Scientist: A phenylalanine lies among the strands at this site, on a 4'-phosphopantetheinyl transferase superfamily protein from Propionibacteriales. A 68-residue minibinder faces those strands with two helices.

The target is: MIRGIGLDCASISETGRLIRELGETYTTYAFTEAEIDTARSVERPDVHFAVRFAVKEAVYKAIAHLTPAKHFDLRIVETLVREDGTPYVSISQSLEEQLASAGVRGLHLTVSHGQDLAFAFVVATDE

The starting binder is: NSSFSGMKLSEEDMRKVAEAGFKIVKKLKEEEGLSKEEEEELISYVKRALPERFGEEAVEVFEEILSQ

Computed backbone of the complex, before any changes:
Amino acid sequence: MIRGIGLDCASISETGRLIRELGETYTTYAFTEAEIDTARSVERPDVHFAVRFAVKEAVYKAIAHLTPAKHFDLRIVETLVREDGTPYVSISQSLEEQLASAGVRGLHLTVSHGQDLAFAFVVATDE
Amino acid sequence: NSSFSGMKLSEEDMRKVAEAGFKIVKKLKEEEGLSKEEEEELISYVKRALPERFGEEAVEVFEEILSQ
């Protein structure tokens, strides 16, 4: 059964501007070490960060109505990439606890980007 | 950020988000084996979420893709 859906986006150009203006102050605020380290080897770091920011927001939207949590640490939602290039949400212990309390057993993710927007769809399921 | 005020959406951006919406429906059908009712509920969720972020044009593009 579907428990929730989240759709969000992030501007690639605005993400790039934030990184240029704030540097590590911004990236360490919103992203994990793994996400930051991966950005050093990708062709388009601004897209990389914009996609992952959209995922963090989309996960929150998919589950917020199912949990009492009022705040959501962006860093607990970590997007990694499988060997075949498919992105997925890494389940930390903290995220797993929130998912369990919400009756969520699965997070399904699709990402994309166009000219200036990165997009994330997240579907939360009970199985 | 959830605000789109002052943001210009390209036709490519609208198509890409609508295609991502279609892909999540297809992915769930294949992975979870959705009933017809569950598939229709998921499509309905996508149609409600798209206007909140991207306006009604994105719903029209999504519906166009579904009809193909």
């Amino acid at each position: 059964m579907i428990r929730g859906i989240g759709l969000d986006c992030a501007s690639i150009s605005e993400t790039g501007r934030l990184i240029r203006e704030l540097g590590e102050t911004y990236t360490t605020y919103a992203f994990t070490e793994a996400e930051i380290d991966t950005a050093r080897s990708v062709e388009r770091p601004d897209v990389h960060f914009a996609v992952r920011f959209a995922v963090k927001e989309a996960v929150y939207k998919a589950i917020a109505h199912l949990t009492p949590a009022k705040h959501f640490d962006l860093r607990i939602v970590e997007t990694l990439v499988r060997e075949d290039g498919t992105p997925y949400v890494s389940i930390s212990q903290s995220l797993e606890e929130q998912l369990a309390s919400a009756g969520v057993r699965g997070l399904h993710l699709t990402v994309s980007h166009g000219q200036d927007l990165a997009f994330a769809f997240v579907v939360a399921t009970d199985e | 950020n959830s605000s789109f005020s002052g943001m210009k959406l390209s036709e490519e951006d609208m198509r890409k988000v609508a295609e991502a919406g279609f892909k999540i429906v297809k992915k769930l059908k294949e992975e979870e084996g959705l009933s017809k009712e569950e598939e229709e509920e998921l499509i309905s969720y996508v149609k409600r979420a798209l206007p909140e972020r991207f306006g009604e044009e994105a719903v029209e593009v999504f519906e166009e893709i579904l009809s193909q």

Colleague: That is the target's F121. Every structure and binding change we discuss comes from a computer model assessing predicted interfaces, with nothing measured.

Scientist: Take K27R/E31S, in the binder's first helix. K27 grazes target H108, L109 and T110, while E31 hydrogen-bonds to H108. What happens?

Colleague: The pair is expected to hurt. R27 hydrogen-bonds to T110 and the L109 backbone, but S31 has no lasting contact, and packing on target G114 and Q115 thins. Those losses may outweigh the new bonds. The start remains the running best.

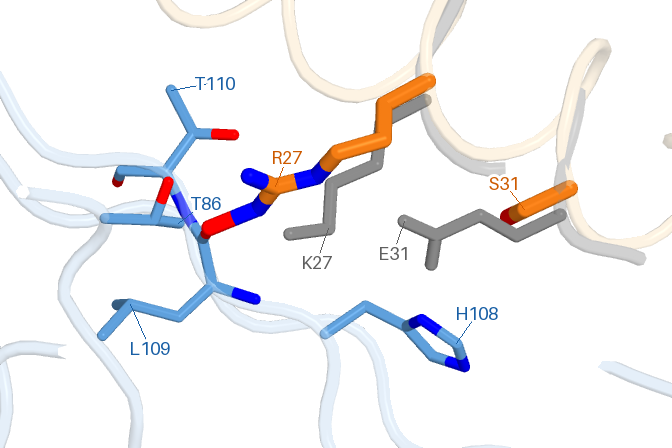
K27R/E31S beside target H108, L109 and T110, with old side chains gray, new ones orange and target residues blue. The close-ups each come from a single predicted structure, whose polar contacts are dashed; the text counts only contacts that most of the models share.

Scientist: And S2N/D13Q/E31I/V46I? Binder loop residue S2 has no stable partner. D13, in the first helix, hydrogen-bonds to the target backbone at Q115, D116 and L117. E31 bonds to target H108, and V46, in the second helix, rests on F121.

Colleague: This variant is expected to hurt and is dropped. Q13 bonds to the target's G114 backbone instead, I31 and N2 make only glancing contacts, and I46 stays on F121. Lost hydrogen bonds could matter, but no replacement is isolated.

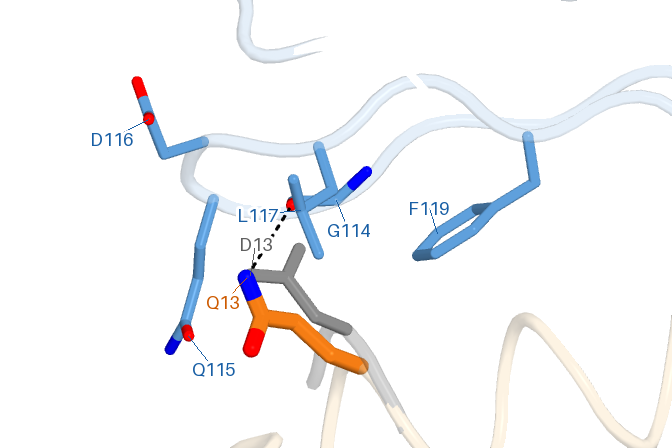
D13Q with target G114, Q115, D116 and L117.

Scientist: What about F4M/D13E/K16N/V17F? Besides D13, that changes loop residue F4, which skims target C9 and L117, and two first-helix residues: K16, against target H113, G114 and F119, and V17, against F119.

Colleague: Together they are expected to hurt, so none is kept. M4 meets C9, N16 bonds to the H113 backbone, and F17 spreads over target L7, F119 and F121. E13 keeps the D116 and L117 bonds but loses Q115, perhaps because its longer chain repositions the carboxylate.

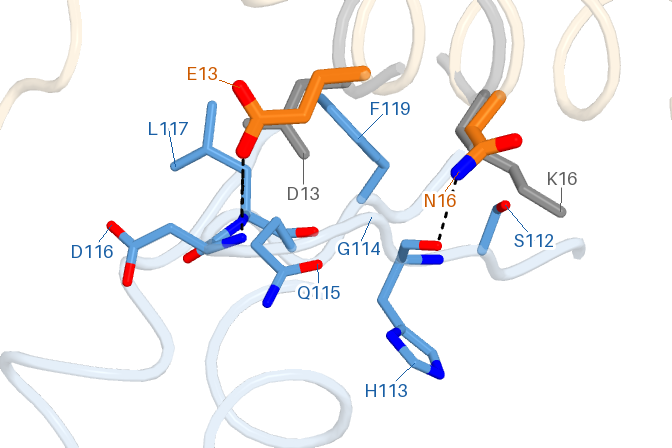
D13E/K16N near target H113, G114, Q115, D116 and L117.

Scientist: How does K27Y/L42V fare? K27 has its light contact around target H108, and L42, in the second helix, lies against target I2.

Colleague: It is expected to hurt badly and is discarded. The model finds no reliable bound arrangement. Shorter, branched valine might fall short of I2 or suit the helix less, but there are no contacts to check.

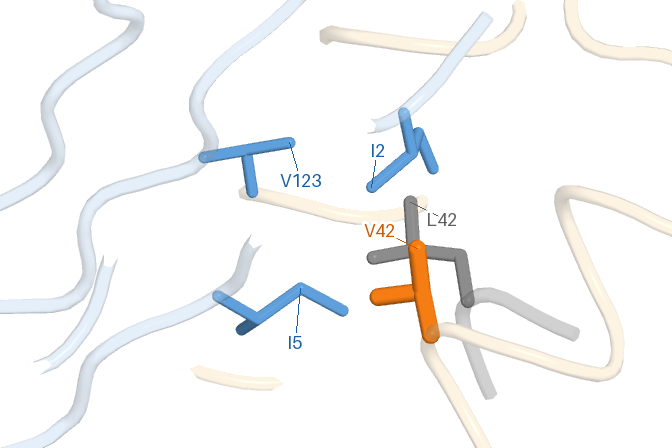
L42V with target I2, I5 and V123.

Scientist: Consider A20T/L28M in the first helix. A20 sits on target F121, and L28 on target H108 and V123.

Colleague: That is expected to help, and it becomes the running best. T20 keeps F121, adds target T110, V111 and S112, and hydrogen-bonds to S112. M28 keeps leucine's partners. Threonine's methyl and hydroxyl plausibly suit this partly polar patch, though methionine may share the credit.

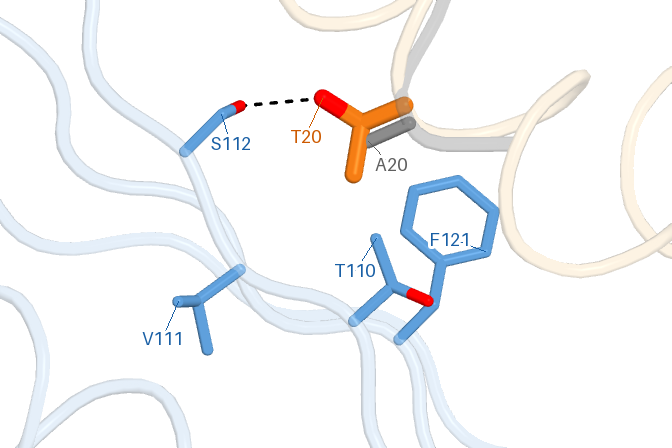
A20T among target T110, V111, S112 and F121.

Scientist: From there, D13N/E32N? D13 still holds the target backbone from Q115 to L117, and E32, further along the first helix, bonds to target H108.

Colleague: These replacements are expected to hurt and are left behind. N13 touches target L117 and F119 without the backbone bonds, and N32 hardly reaches H108. Loosening both ends of the helix is a possible cause.

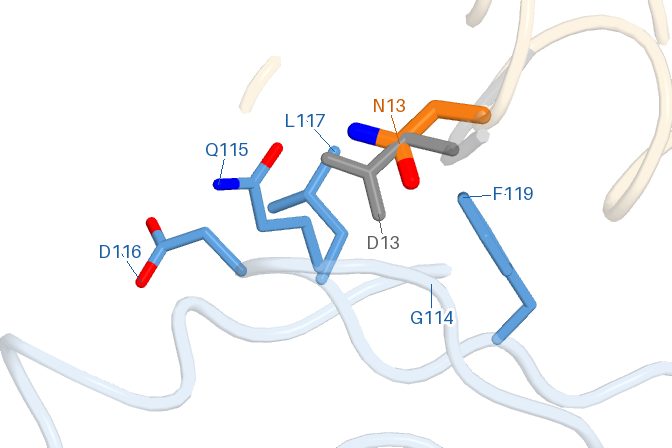
D13N beside target Q115, D116, L117 and F119.

Scientist: What of T20M/E38D? T20 occupies the patch around target S112, and E38, in the second helix, bonds to the target's I2 backbone.

Colleague: The variant is expected to hurt severely, with no dependable placement, so the running best stands. Methionine lacks the hydroxyl and may crowd the strands, while aspartate shortens the reach toward I2. Either could contribute.

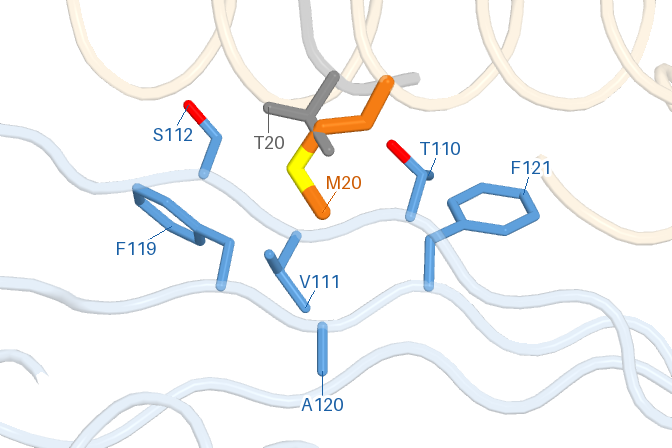
T20M with target T110, S112, F119 and F121.

Scientist: Then Y45L/V46I, in the second helix? Y45 lies on target I5 and G6 and bonds to the L7 backbone. V46 touches F121.

Colleague: They are expected to help, and both join the running best. L45 keeps only I5, and I46 just brushes I5 and F121, so local contacts don't explain it. The first helix gains packing on target F119, F121 and H108, suggesting that the binder settles better overall.

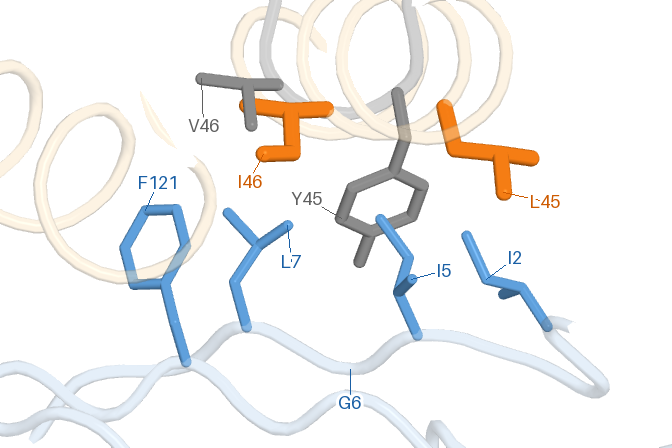
Y45L/V46I near target I5, G6, L7 and F121.

Scientist: How about V17E/F54K? V17 now contacts target F119 and F121. F54, in the second helix, covers target L7, C9 and F119.

Colleague: That is expected to hurt greatly and is rejected. No trustworthy complex emerges. Both replacements aim charges at a hydrophobic surface, where shedding their water would probably be costly.

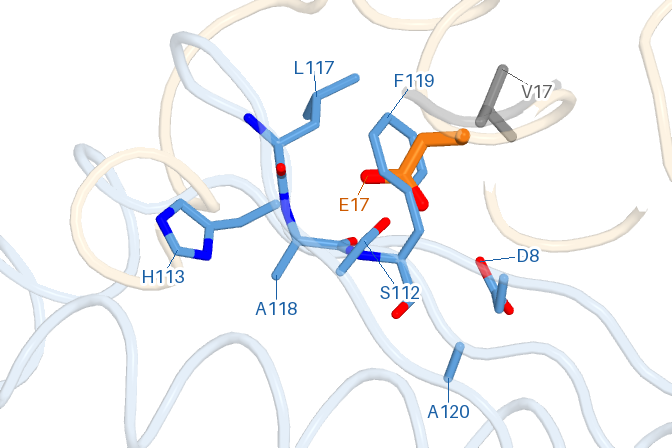
V17E laid onto the earlier design's pose, near target S112, L117 and F119.

Scientist: And K23T/F54S? K23, in the first helix, leans on target T110, and F54 covers that same patch.

Colleague: This too is expected to hurt a great deal, leaving the running best unchanged. T23 still meets T110, but S54 loses steady contact, and binder R53 loses its salt bridge to target D8. Binder F4 moves onto target L7 and F119, apparently without making up for the missing ring.

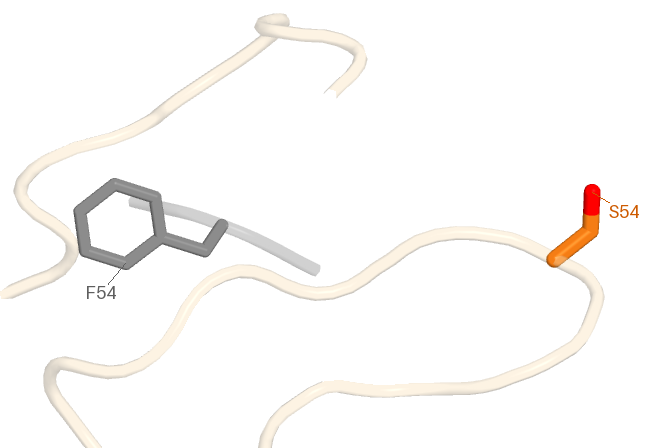
F54S, with the old binder laid onto the new pose.

Scientist: What does D13Q/K16I/K23D/K27Y do? D13 bonds to the target's Q115 to L117 backbone, and K16 touches target H113, G114 and F119. K23 meets T110, and K27 skims H108 to T110.

Colleague: The set is expected to help and becomes the running best. Q13 keeps the Q115 backbone bond, I16 rests on G114 and F119, D23 stays on T110, and Y27 settles against H108. Nonpolar and aromatic packing may offset the lost bonds. D13Q and K27Y both appear in earlier losing variants, so a group's outcome cannot be assigned to each member.

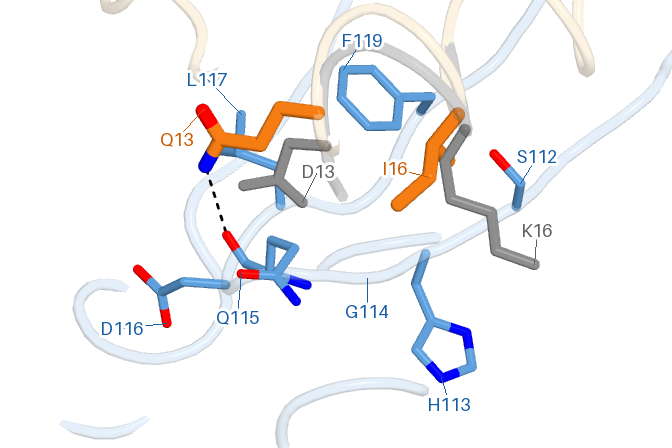
D13Q/K16I with target G114, Q115, L117 and F119.

Scientist: Take E38S/L42E. Here E38 bonds to the target's M1 backbone, and L42 nestles against target I2 and V123.

Colleague: The pair is expected to hurt sharply and is not kept. The model cannot place the binder with confidence. A carboxylate probably suits those hydrocarbon side chains poorly, and serine may be too short to reach M1.

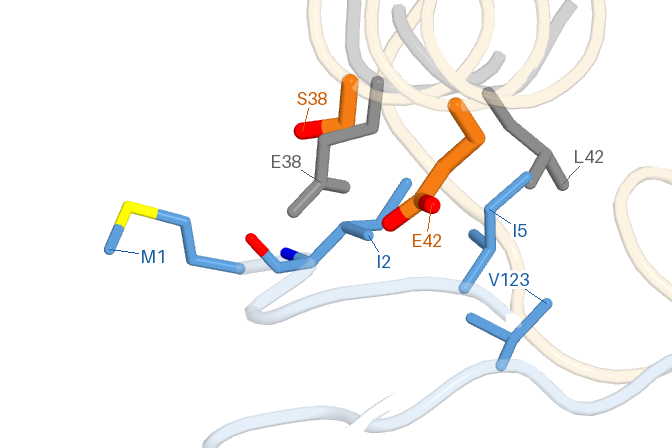
E38S/L42E laid onto the earlier design's pose, beside target M1, I2, I5 and V123.

Scientist: What about E12Q/D23E in the first helix? E12 touches target Q115, and D23 touches T110.

Colleague: Predicted binding is about unchanged, so the running best stays. Q12 adds a hydrogen bond to Q115, while E23 only grazes T110 and binder T20 loses its backbone bond to T110. The gain and losses may cancel.

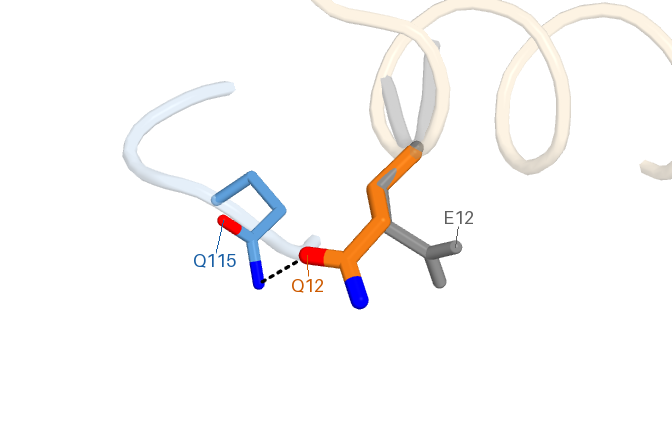
E12Q beside target Q115.

Scientist: And I24M/M28A, in the same helix? I24 spans target H108, L109, T110, F121 and V123, while M28 contacts H108 and V123.

Colleague: It is expected to hurt and is set aside. M24 retains all of isoleucine's partners, but A28 loses touch. The lost bulk at 28 is the likelier cause, though methionine's flexibility at 24 could also cost something.

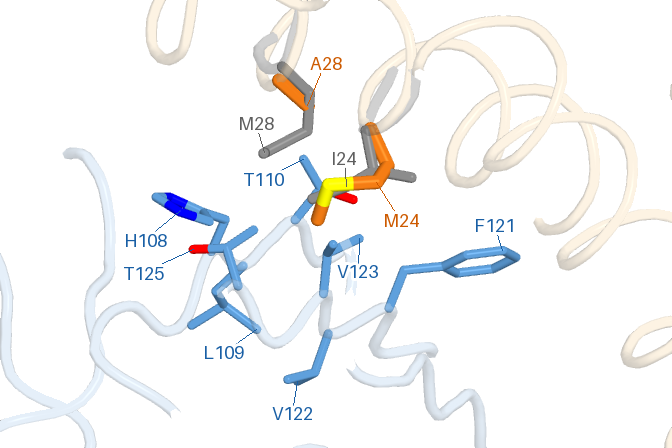
I24M/M28A with target H108, T110, F121 and V123.

Scientist: How does E32D/I46S compare? E32 now rests on target H108, and I46 on target I5 and F121.

Colleague: These are expected to hurt heavily, and neither carries forward. D32 bonds to H108, but S46 loses I5. Binder I16 and V17 also lose target F119 and F121, respectively. A small polar serine probably underfills this hydrophobic center.

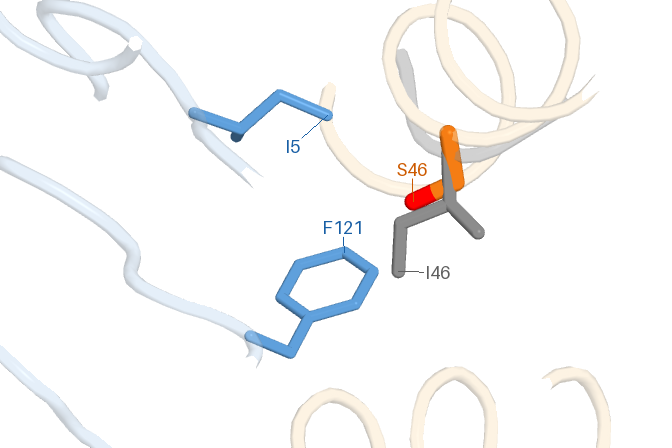
I46S with target I5 and F121.

Scientist: Consider L45V/R53N in the second helix. L45 touches target I5. R53 lies on target L7 and pairs with D8, close to the target's positively charged K61.

Colleague: The variant is expected to hurt, so it is passed over. V45 keeps I5, and N53 keeps L7 and bonds to K61, but the salt bridge disappears, as does binder I46's contact with F121. Relieving the repulsion may not repay those losses.

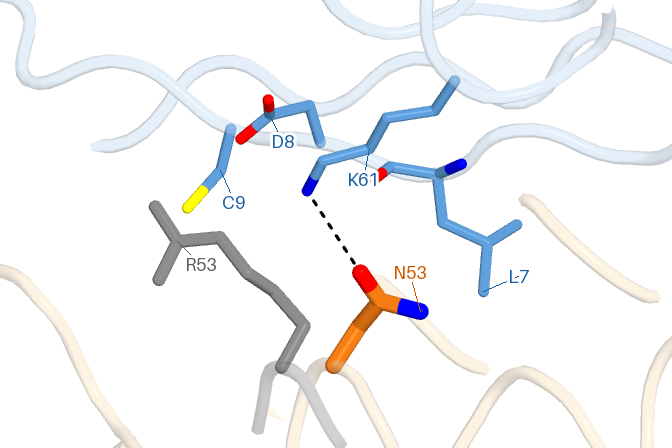
R53N near target L7, D8 and K61.

Scientist: What of E41T/L45M, also in that helix? E41 brushes target I2, and L45 sits on I5.

Colleague: It is expected neither to help nor to hurt, and the running best holds. T41 has no stable contact, while M45 reaches target I2, G4 and I5. Touching more residues need not improve predicted binding.

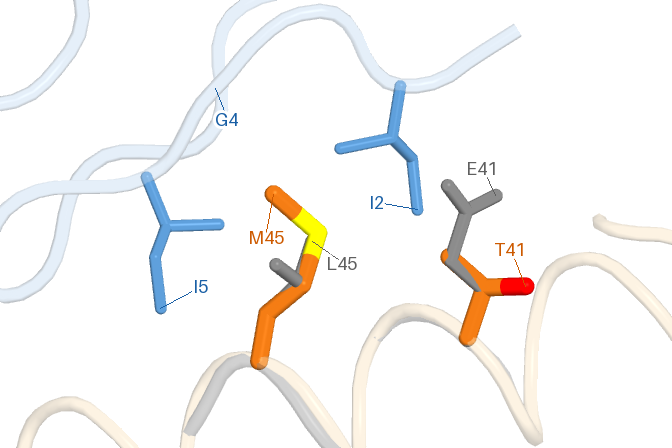
E41T/L45M beside target I2, G4 and I5.

Scientist: Which design comes out best overall?

Colleague: The one carrying D13Q/K16I/A20T/K23D/K27Y/L28M/Y45L/V46I. It is predicted to bind far better than the start, with a confidently modelled interface.

Its sequence is: NSSFSGMKLSEEQMRIVAETGFDIVKYMKEEEGLSKEEEEELISLIKRALPERFGEEAVEVFEEILSQ

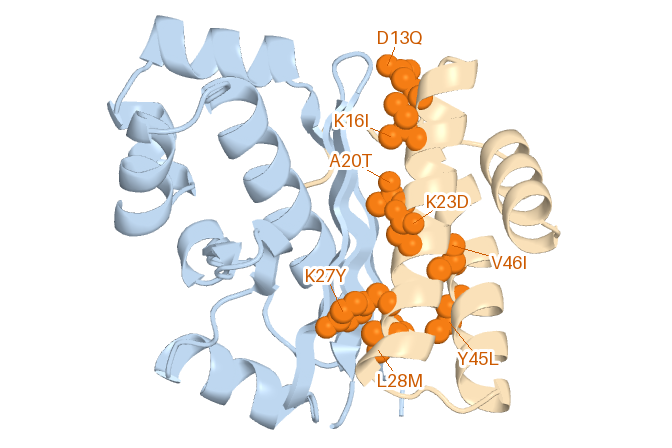
The final complex, with the target pale blue, the binder pale orange and side chains that differ from the start as orange spheres.

Scientist: So what does this target want from a binder?

Colleague: The predictions favor hydrophobic cover across its strands, though every variant combines replacements, so individual roles are inferred. Binder I16 and V17 cover target F119, I24 and I46 meet F121, M28 and L42 meet V123, and aromatic F54 lies over L7 and C9. Leucine or methionine serves at binder position 45, and Y27 fits against target H108.

They also favor a few well-placed polar groups: a compact threonine at binder position 20 for target S112, arginine at 53 for target D8, and a side chain at 13 that hydrogen-bonds to the backbone around target Q115. They argue against charges at binder positions 17, 42 and 54, smaller side chains at 28, 42, 46 and 54, and a long one at 20.